Designing a Minibinder for Fusarium Mediator Subunit 21

A tryptophan, with a broad ring to pack against and a ring NH that can donate a hydrogen bond, stands out in the site considered here. It belongs to the target, Mediator of RNA polymerase II transcription subunit 21 from Fusarium. All structures and binding outcomes that follow are computed predictions, not laboratory measurements.

The target sequence, possibly a single domain: MAPFMDLYNQILSLLIQLRRSIKETKRTYPGAFNRNPDDRSGTIIPTPTEMAALVEHMLQVGPLVDALVIIATEDWDRRLAQDHRRQFLLLQEEVLQMLQDLKKLESTNQGNDGPSAGTVD

The starting minibinder, 66 residues long: MNLEEMTLEEIKAIPDEEFEREFAKFLEENGIELDEEILEYIEGMESPYDALRALAYFLALIKKAQ

The two are predicted to dock like this:
């Protein structure tokens, strides 16, 4: 078993899982991440634990992708490694955008200049 | 052609058209359906046939281990 192919397969599996988890999170919480939610007040968001798991998954894959690129010694290996690296960077950007989306929602929900003001408007 | 008995170098050497045909046959014979996530991932690559060869190698290894 070639070391490059073992790591390649491990990363493939992790990237597919990360991609699936991102999609499932967006489907579960459409008001948080989709462009056109009908009602933004009281939007249901992922728990901190759910988001930490996505971030942890992303952080697990990054060093593995870096290692894959380093051990890629032949052109065929390099092309495969760069494909994984490209995909990882896209998924990383997507997770970071999701975190930013949640931060915007937190600011909107808390932007009434007072916690739990009990607005009646 | 029996992908289960081939080395990675042998799989890499199969011409693209022949490989595509043999891999499709392998999937059908073993009842393997590639899910949409894997297919979308591979279609986004610059070298999709190389990625398909890598996948074929791993699926053949898994099948051989059974």

The binder's helix 3 lies along target residues L12 to K23, and the following loop passes target D83. Its helices 1 and 4 face target M5 and the tryptophan, W76. Each mutant is made from the best design so far, the incumbent, and compared with it.

The first mutant swaps Y to L at position 41, R to M at position 53 and F to Y at position 58. Y41, in binder helix 3, rests against target L12, L15, I16, H84 and Q87 and hydrogen-bonds to H84. In helix 4, R53 grazes target W76 and F58 meets target N9. In the prediction, the mutant looks like a worse binder than the incumbent. L41 reaches target R19 but loses L12 and H84, while the other swaps keep their contacts. Losing the tyrosine is a plausible cause, though it is not isolated.

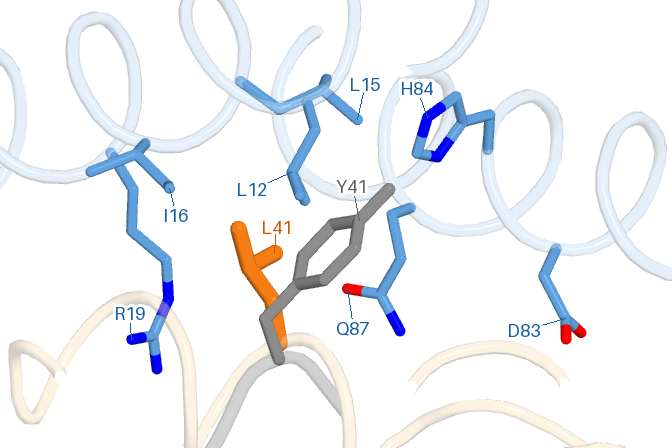
Y to L at position 41 near target L12, I16 and H84, with the old side chain gray, the new one orange and target residues blue. Each close-up shows one of several predicted models, with close polar atoms joined by dashes; some don't hold up in repeat predictions, and the text doesn't count them.

The next swaps are E to N at position 37, D to E at position 50 and A to I at position 54. E37, in helix 3, forms salt bridges with target R19 and K23. In helix 4, D50 hydrogen-bonds to target W76 and pairs with R79, and A54 touches target Y8. Against the incumbent, this mutant likely loses on predicted binding, and heavily. It cannot be placed reliably on the target, so contacts offer no explanation.

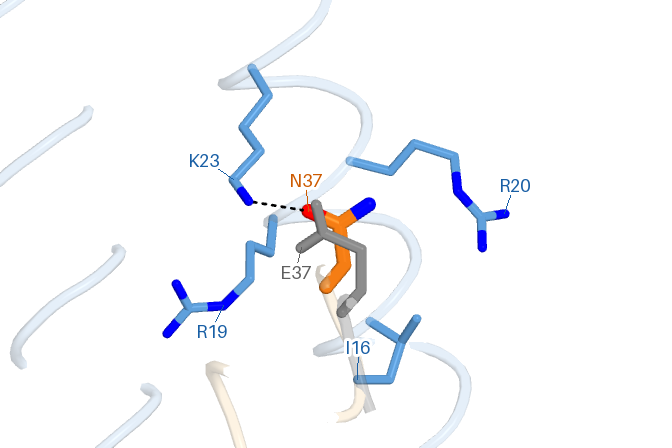
E to N at position 37, with target I16, R19, R20 and K23.

Another mutant combines E to L at position 37, Y to F at position 41 and E to F at position 46. Binder E37 and Y41 sit as before, and E46, in the loop, pairs with target R86. The mutant's affinity is estimated to be lower than the incumbent's. L37 leans on target R20, F41 loses target L12 and H84, and F46 still touches target R86. The likely cost is the polar bonding these hydrophobic side chains cannot supply, though each swap's share is unknown.

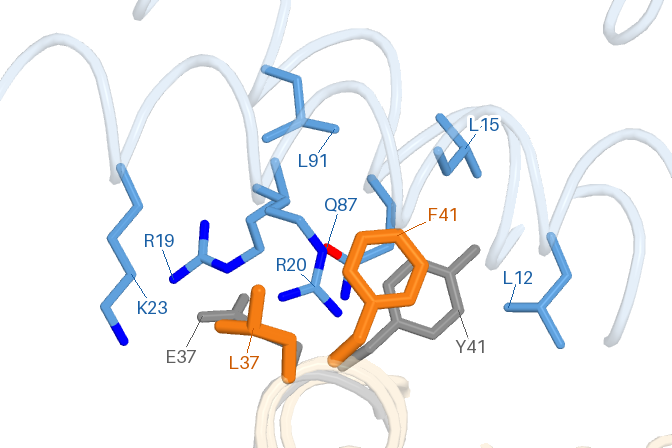
Y to F at position 41 and E to L at position 37, near target L12, L15, R19 and R20.

A single swap follows, L to V at position 61, where binder helix 4 touches target M1. Here the call is that predicted binding is down, so the starting design stays. V61 makes no lasting target contact, perhaps because in this setting the shorter side chain falls out of reach.

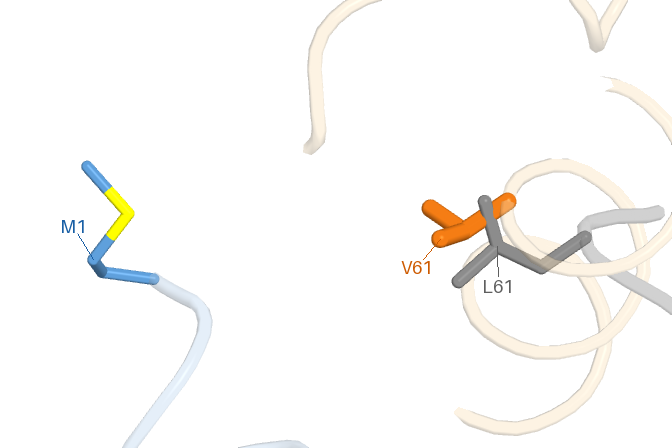
L to V at position 61, beside target M1.

Now consider I to L at position 38, S to Y at position 47 and F to S at position 58. I38, in helix 3, touches target I16; S47, in the loop, skims target R79 and D83; and F58 lies against target N9. As modelled, this binder outperforms the incumbent, and all three swaps are carried forward. L38 adds target L12, Y47 lies along target R79 while its backbone bonds to D83, and S58 hydrogen-bonds to target N9. A hydroxyl plausibly suits an asparagine amide better than a phenyl ring does, but the added packing may matter as much.

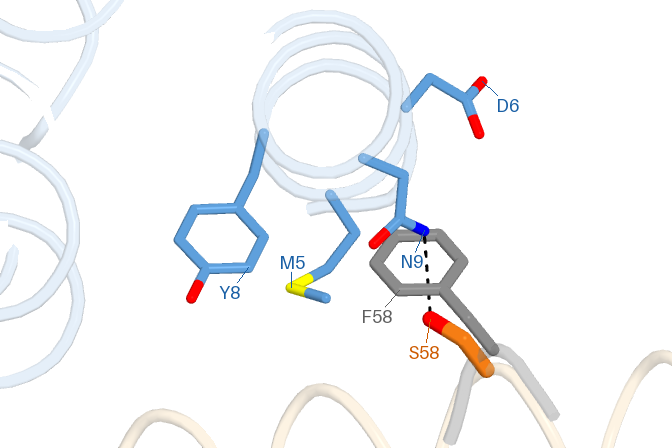
F to S at position 58, with target M5, D6, Y8 and N9.

The next mutant swaps M to F at position 45, a loop residue against target D83, along with Y to S at position 47 and S to F at position 58, which touch target R79 and N9 respectively. It looks like a far worse binder in the prediction. F45 adds target Q87, but the packing of position 47 on target R79 and the hydrogen bond to target N9 vanish. The reversals probably hurt, although F45 could also be responsible.

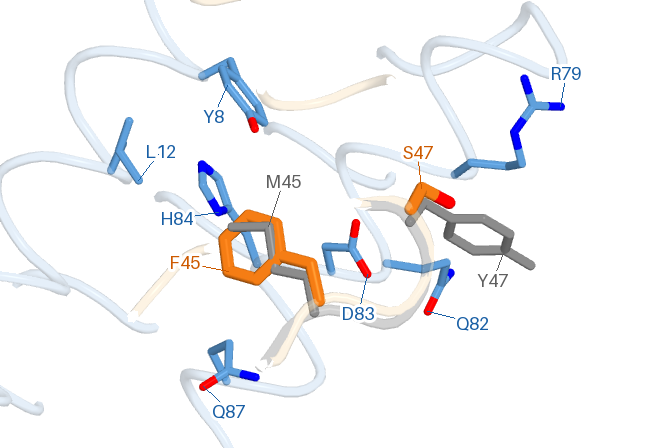
M to F at position 45 and Y to S at position 47, near target R79, D83 and Q87.

Next comes A to L at position 54, where the alanine now nestles against target M5 and Y8. Against the incumbent, it likely loses by a wide margin in computed binding. L54 adds target W76, but binder L8 leaves target M5 and binder E37 loses its bridge to target K23. The larger side chain may be wedging the partners out of their fit.

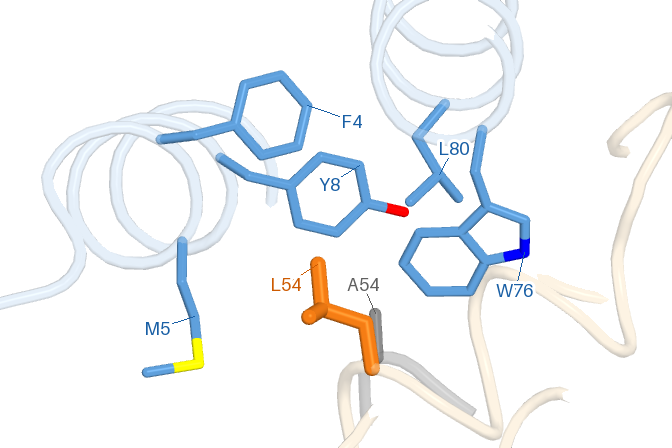
A to L at position 54, among target M5, Y8, W76 and L80.

The swap of L to V at position 61 now recurs, in an incumbent whose L61 has no persistent target contact. The mutant's affinity is estimated to be higher than the incumbent's, and V61 is kept. The valine touches target M1. The swaps adopted at positions 38, 47 and 58 may have altered how helix 4 sits, which would explain why the same swap gives opposite results in different backgrounds.

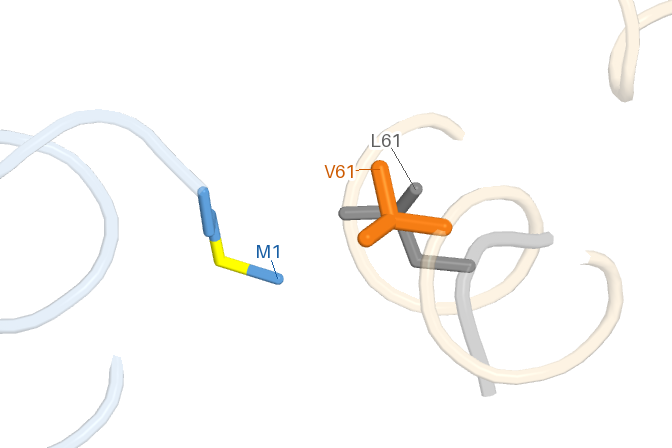
L to V at position 61, next to target M1.

The following swap is D to I at position 50, where the aspartate packs against target W76, hydrogen-bonds to it and pairs with target R79. The call is that predicted binding is sharply down. I50 touches target W76, R79 and L80 but makes neither polar bond. Hydrophobic contact apparently cannot replace a carboxylate placed to serve both the tryptophan and the arginine.

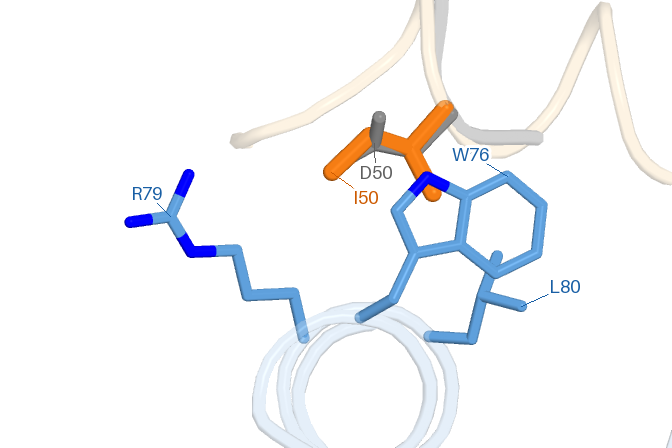
D to I at position 50, with target W76, R79 and L80.

In helix 1, K to Y at position 12 replaces a lysine that pairs with target E74 and rests on target W76. As modelled, the binder underperforms the incumbent. Y12 touches target W76 and L80, but this extra packing seems not to repay the lost salt bridge.

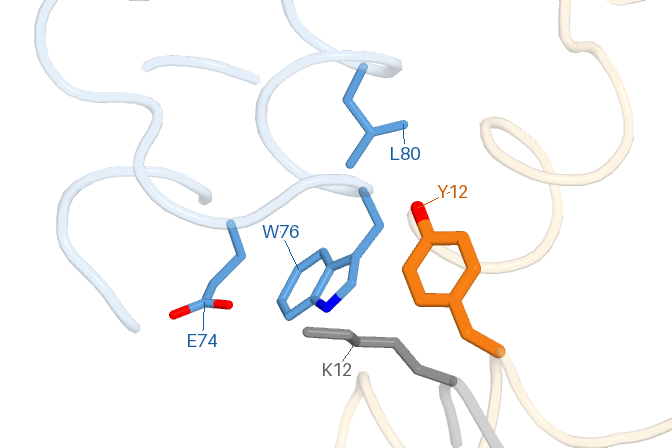
K to Y at position 12, with target E74, W76 and L80.

Another mutant carries E to D at position 9, E to K at position 37 and A to I at position 51. Binder E9 lies near the similarly charged target E74, binder E37 now pairs with target R20, and binder A51 brushes target Y8 and L80. The prediction makes it look like a much worse binder. No dependable arrangement of the complex emerges. Repulsion between K37 and the target's basic residues is a reasonable suspicion, but unproven.

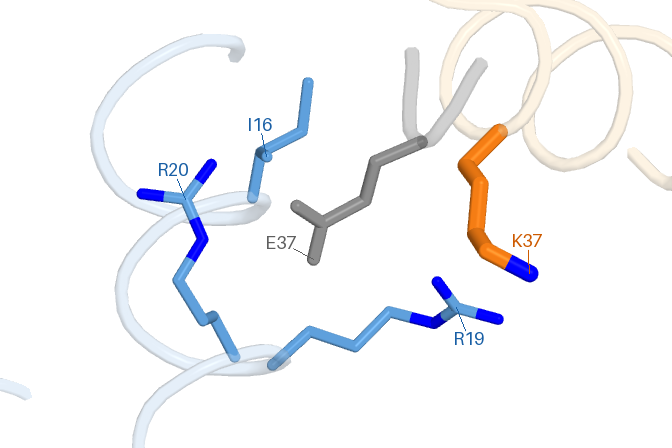
E to K at position 37, overlaid on the earlier design's pose beside target I16, R19 and R20.

The swap of P to V at position 48 alters a helix 4 residue with no regular target partner. Against the incumbent, it likely ties on predicted binding, and the proline stays. V48 finds no partner either, which fits the lack of effect.

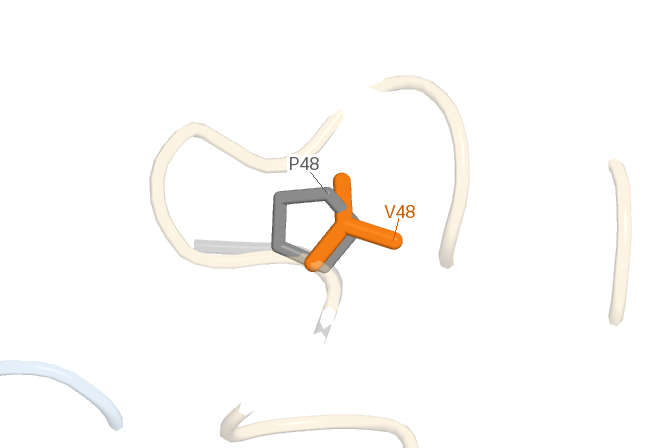
P to V at position 48, with no target residue close enough to draw.

In the loop before helix 3, D to Q at position 35 replaces an aspartate at the fringe of target R20. Affinity is estimated to be lower than the incumbent's. Q35 holds no consistent contact. Charges attract at a distance, so even a loosely placed acid may help near this arginine.

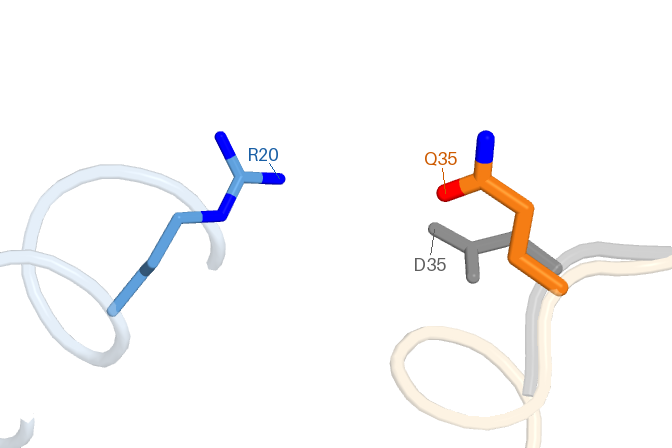
D to Q at position 35, with target R20.

Nearby, E to A at position 37 trims the glutamate that lies against target R20 and pairs with it. The call is that predicted binding is far down. A37 only grazes target I16, R19 and R20. Because the swap stands alone, it points to the glutamate itself, probably for both charge and reach.

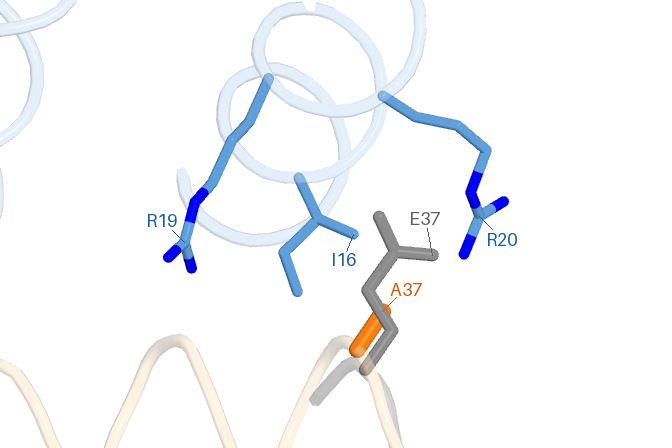
E to A at position 37, with target I16, R19 and R20.

The next mutant joins L to M at position 8, A to Q at position 54 and Y to V at position 57. All three old residues touch target M5; L8 also meets target W76, and A54 target Y8 and L80. As modelled, the binder greatly underperforms the incumbent. M8 loses target M5, while Q54 and V57 keep their partners. Crowding at position 54 is possible, but the contacts hardly explain so large a drop.

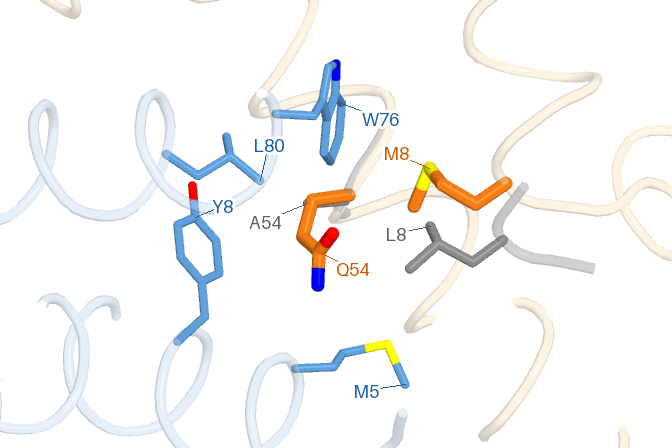
A to Q at position 54 and L to M at position 8, with target M5, Y8, W76 and L80.

Now take Y to G at position 47, D to A at position 50 and S to F at position 58. Between them, the old side chains engage target R79, W76 and N9. This mutant looks like a far worse binder in the prediction, and its position on the target is uncertain. Removing those interactions together is a likely cause, though no single swap can be blamed.

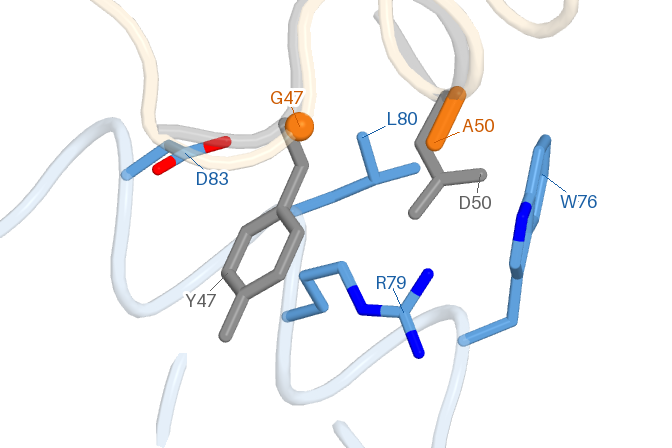
D to A at position 50 and Y to G at position 47, with target W76, R79, L80 and D83.

A further mutant has E to D at position 37, E to K at position 40 and A to G at position 54. Binder E37 pairs with target R20, its helix 3 neighbour E40 with target R19 and K23, and A54 sits against target M5, Y8 and L80. Against the incumbent, it likely loses badly on predicted binding. D37 keeps its bridge, but K40 faces the like charge of target K23, and G54 scarcely reaches the target. Repulsion and lost packing may both contribute.

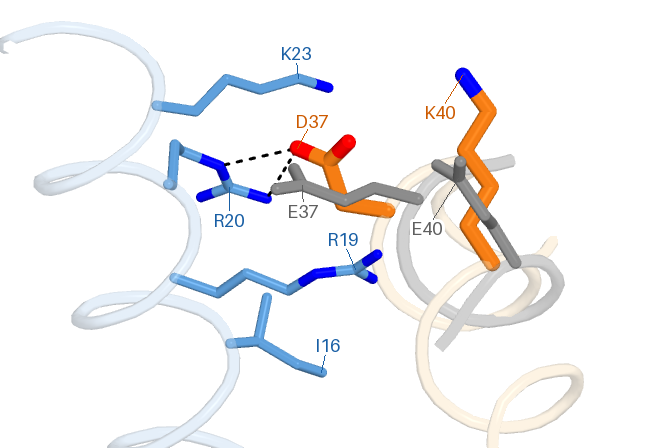
E to D at position 37 and E to K at position 40, with target I16, R19, R20 and K23.

Another set comprises D to F at position 16, E to A at position 43 and L to Y at position 52, in binder helices 2, 3 and 4. None of the old residues holds a target contact. The mutant's affinity is estimated to be higher than the incumbent's, and it takes over. The new residues also stay off the target, while binder E37 shifts its salt bridging from target R20 to R19 and K23. The effect may be indirect, and the contacts do not establish its cause.

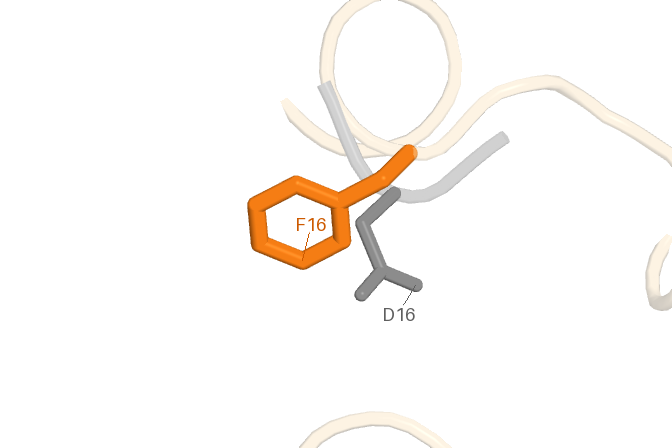
D to F at position 16, with no target residue close enough to draw.

This mutant is the best design overall and is predicted to bind far better than the start. It carries F16, L38, A43, Y47, Y52, S58 and V61.

Its sequence: MNLEEMTLEEIKAIPFEEFEREFAKFLEENGIELDEELLEYIAGMEYPYDAYRALAYSLAVIKKAQ

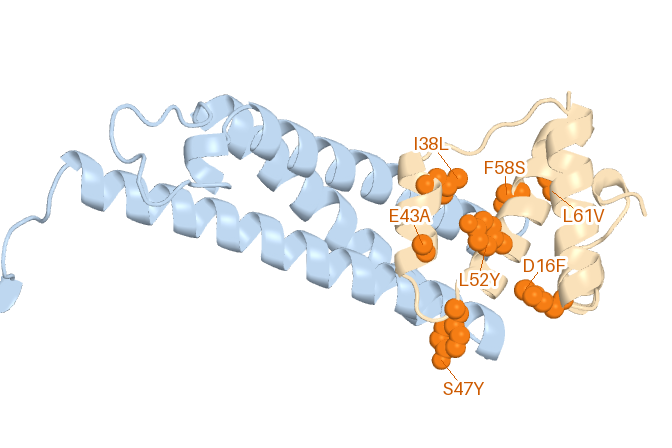
The final complex, with the target pale blue, the binder pale orange and side chains that differ from the start as orange spheres.

The predictions favor a binder that meets target R19, R20 and K23 with acids: aspartate at position 35 and glutamates at 37 and 40. They favor aspartate at position 50 for target W76 and R79, and lysine over tyrosine at position 12, also beside W76. Position 54 appears to need alanine, small enough to fit against target M5, Y8, W76 and L80. On evidence from grouped swaps, they also favor leucine at 38 and tyrosine at 41 over target L12 and I16, with the tyrosine bonding to target H84, as well as tyrosine at 47 along target R79 and serine at 58 for target N9. Valine at 61, by target M1, helps only in the later background.

The predictions disfavor neutralizing or reversing those acids, enlarging position 54, and trading a well-placed polar bond for extra hydrophobic contact.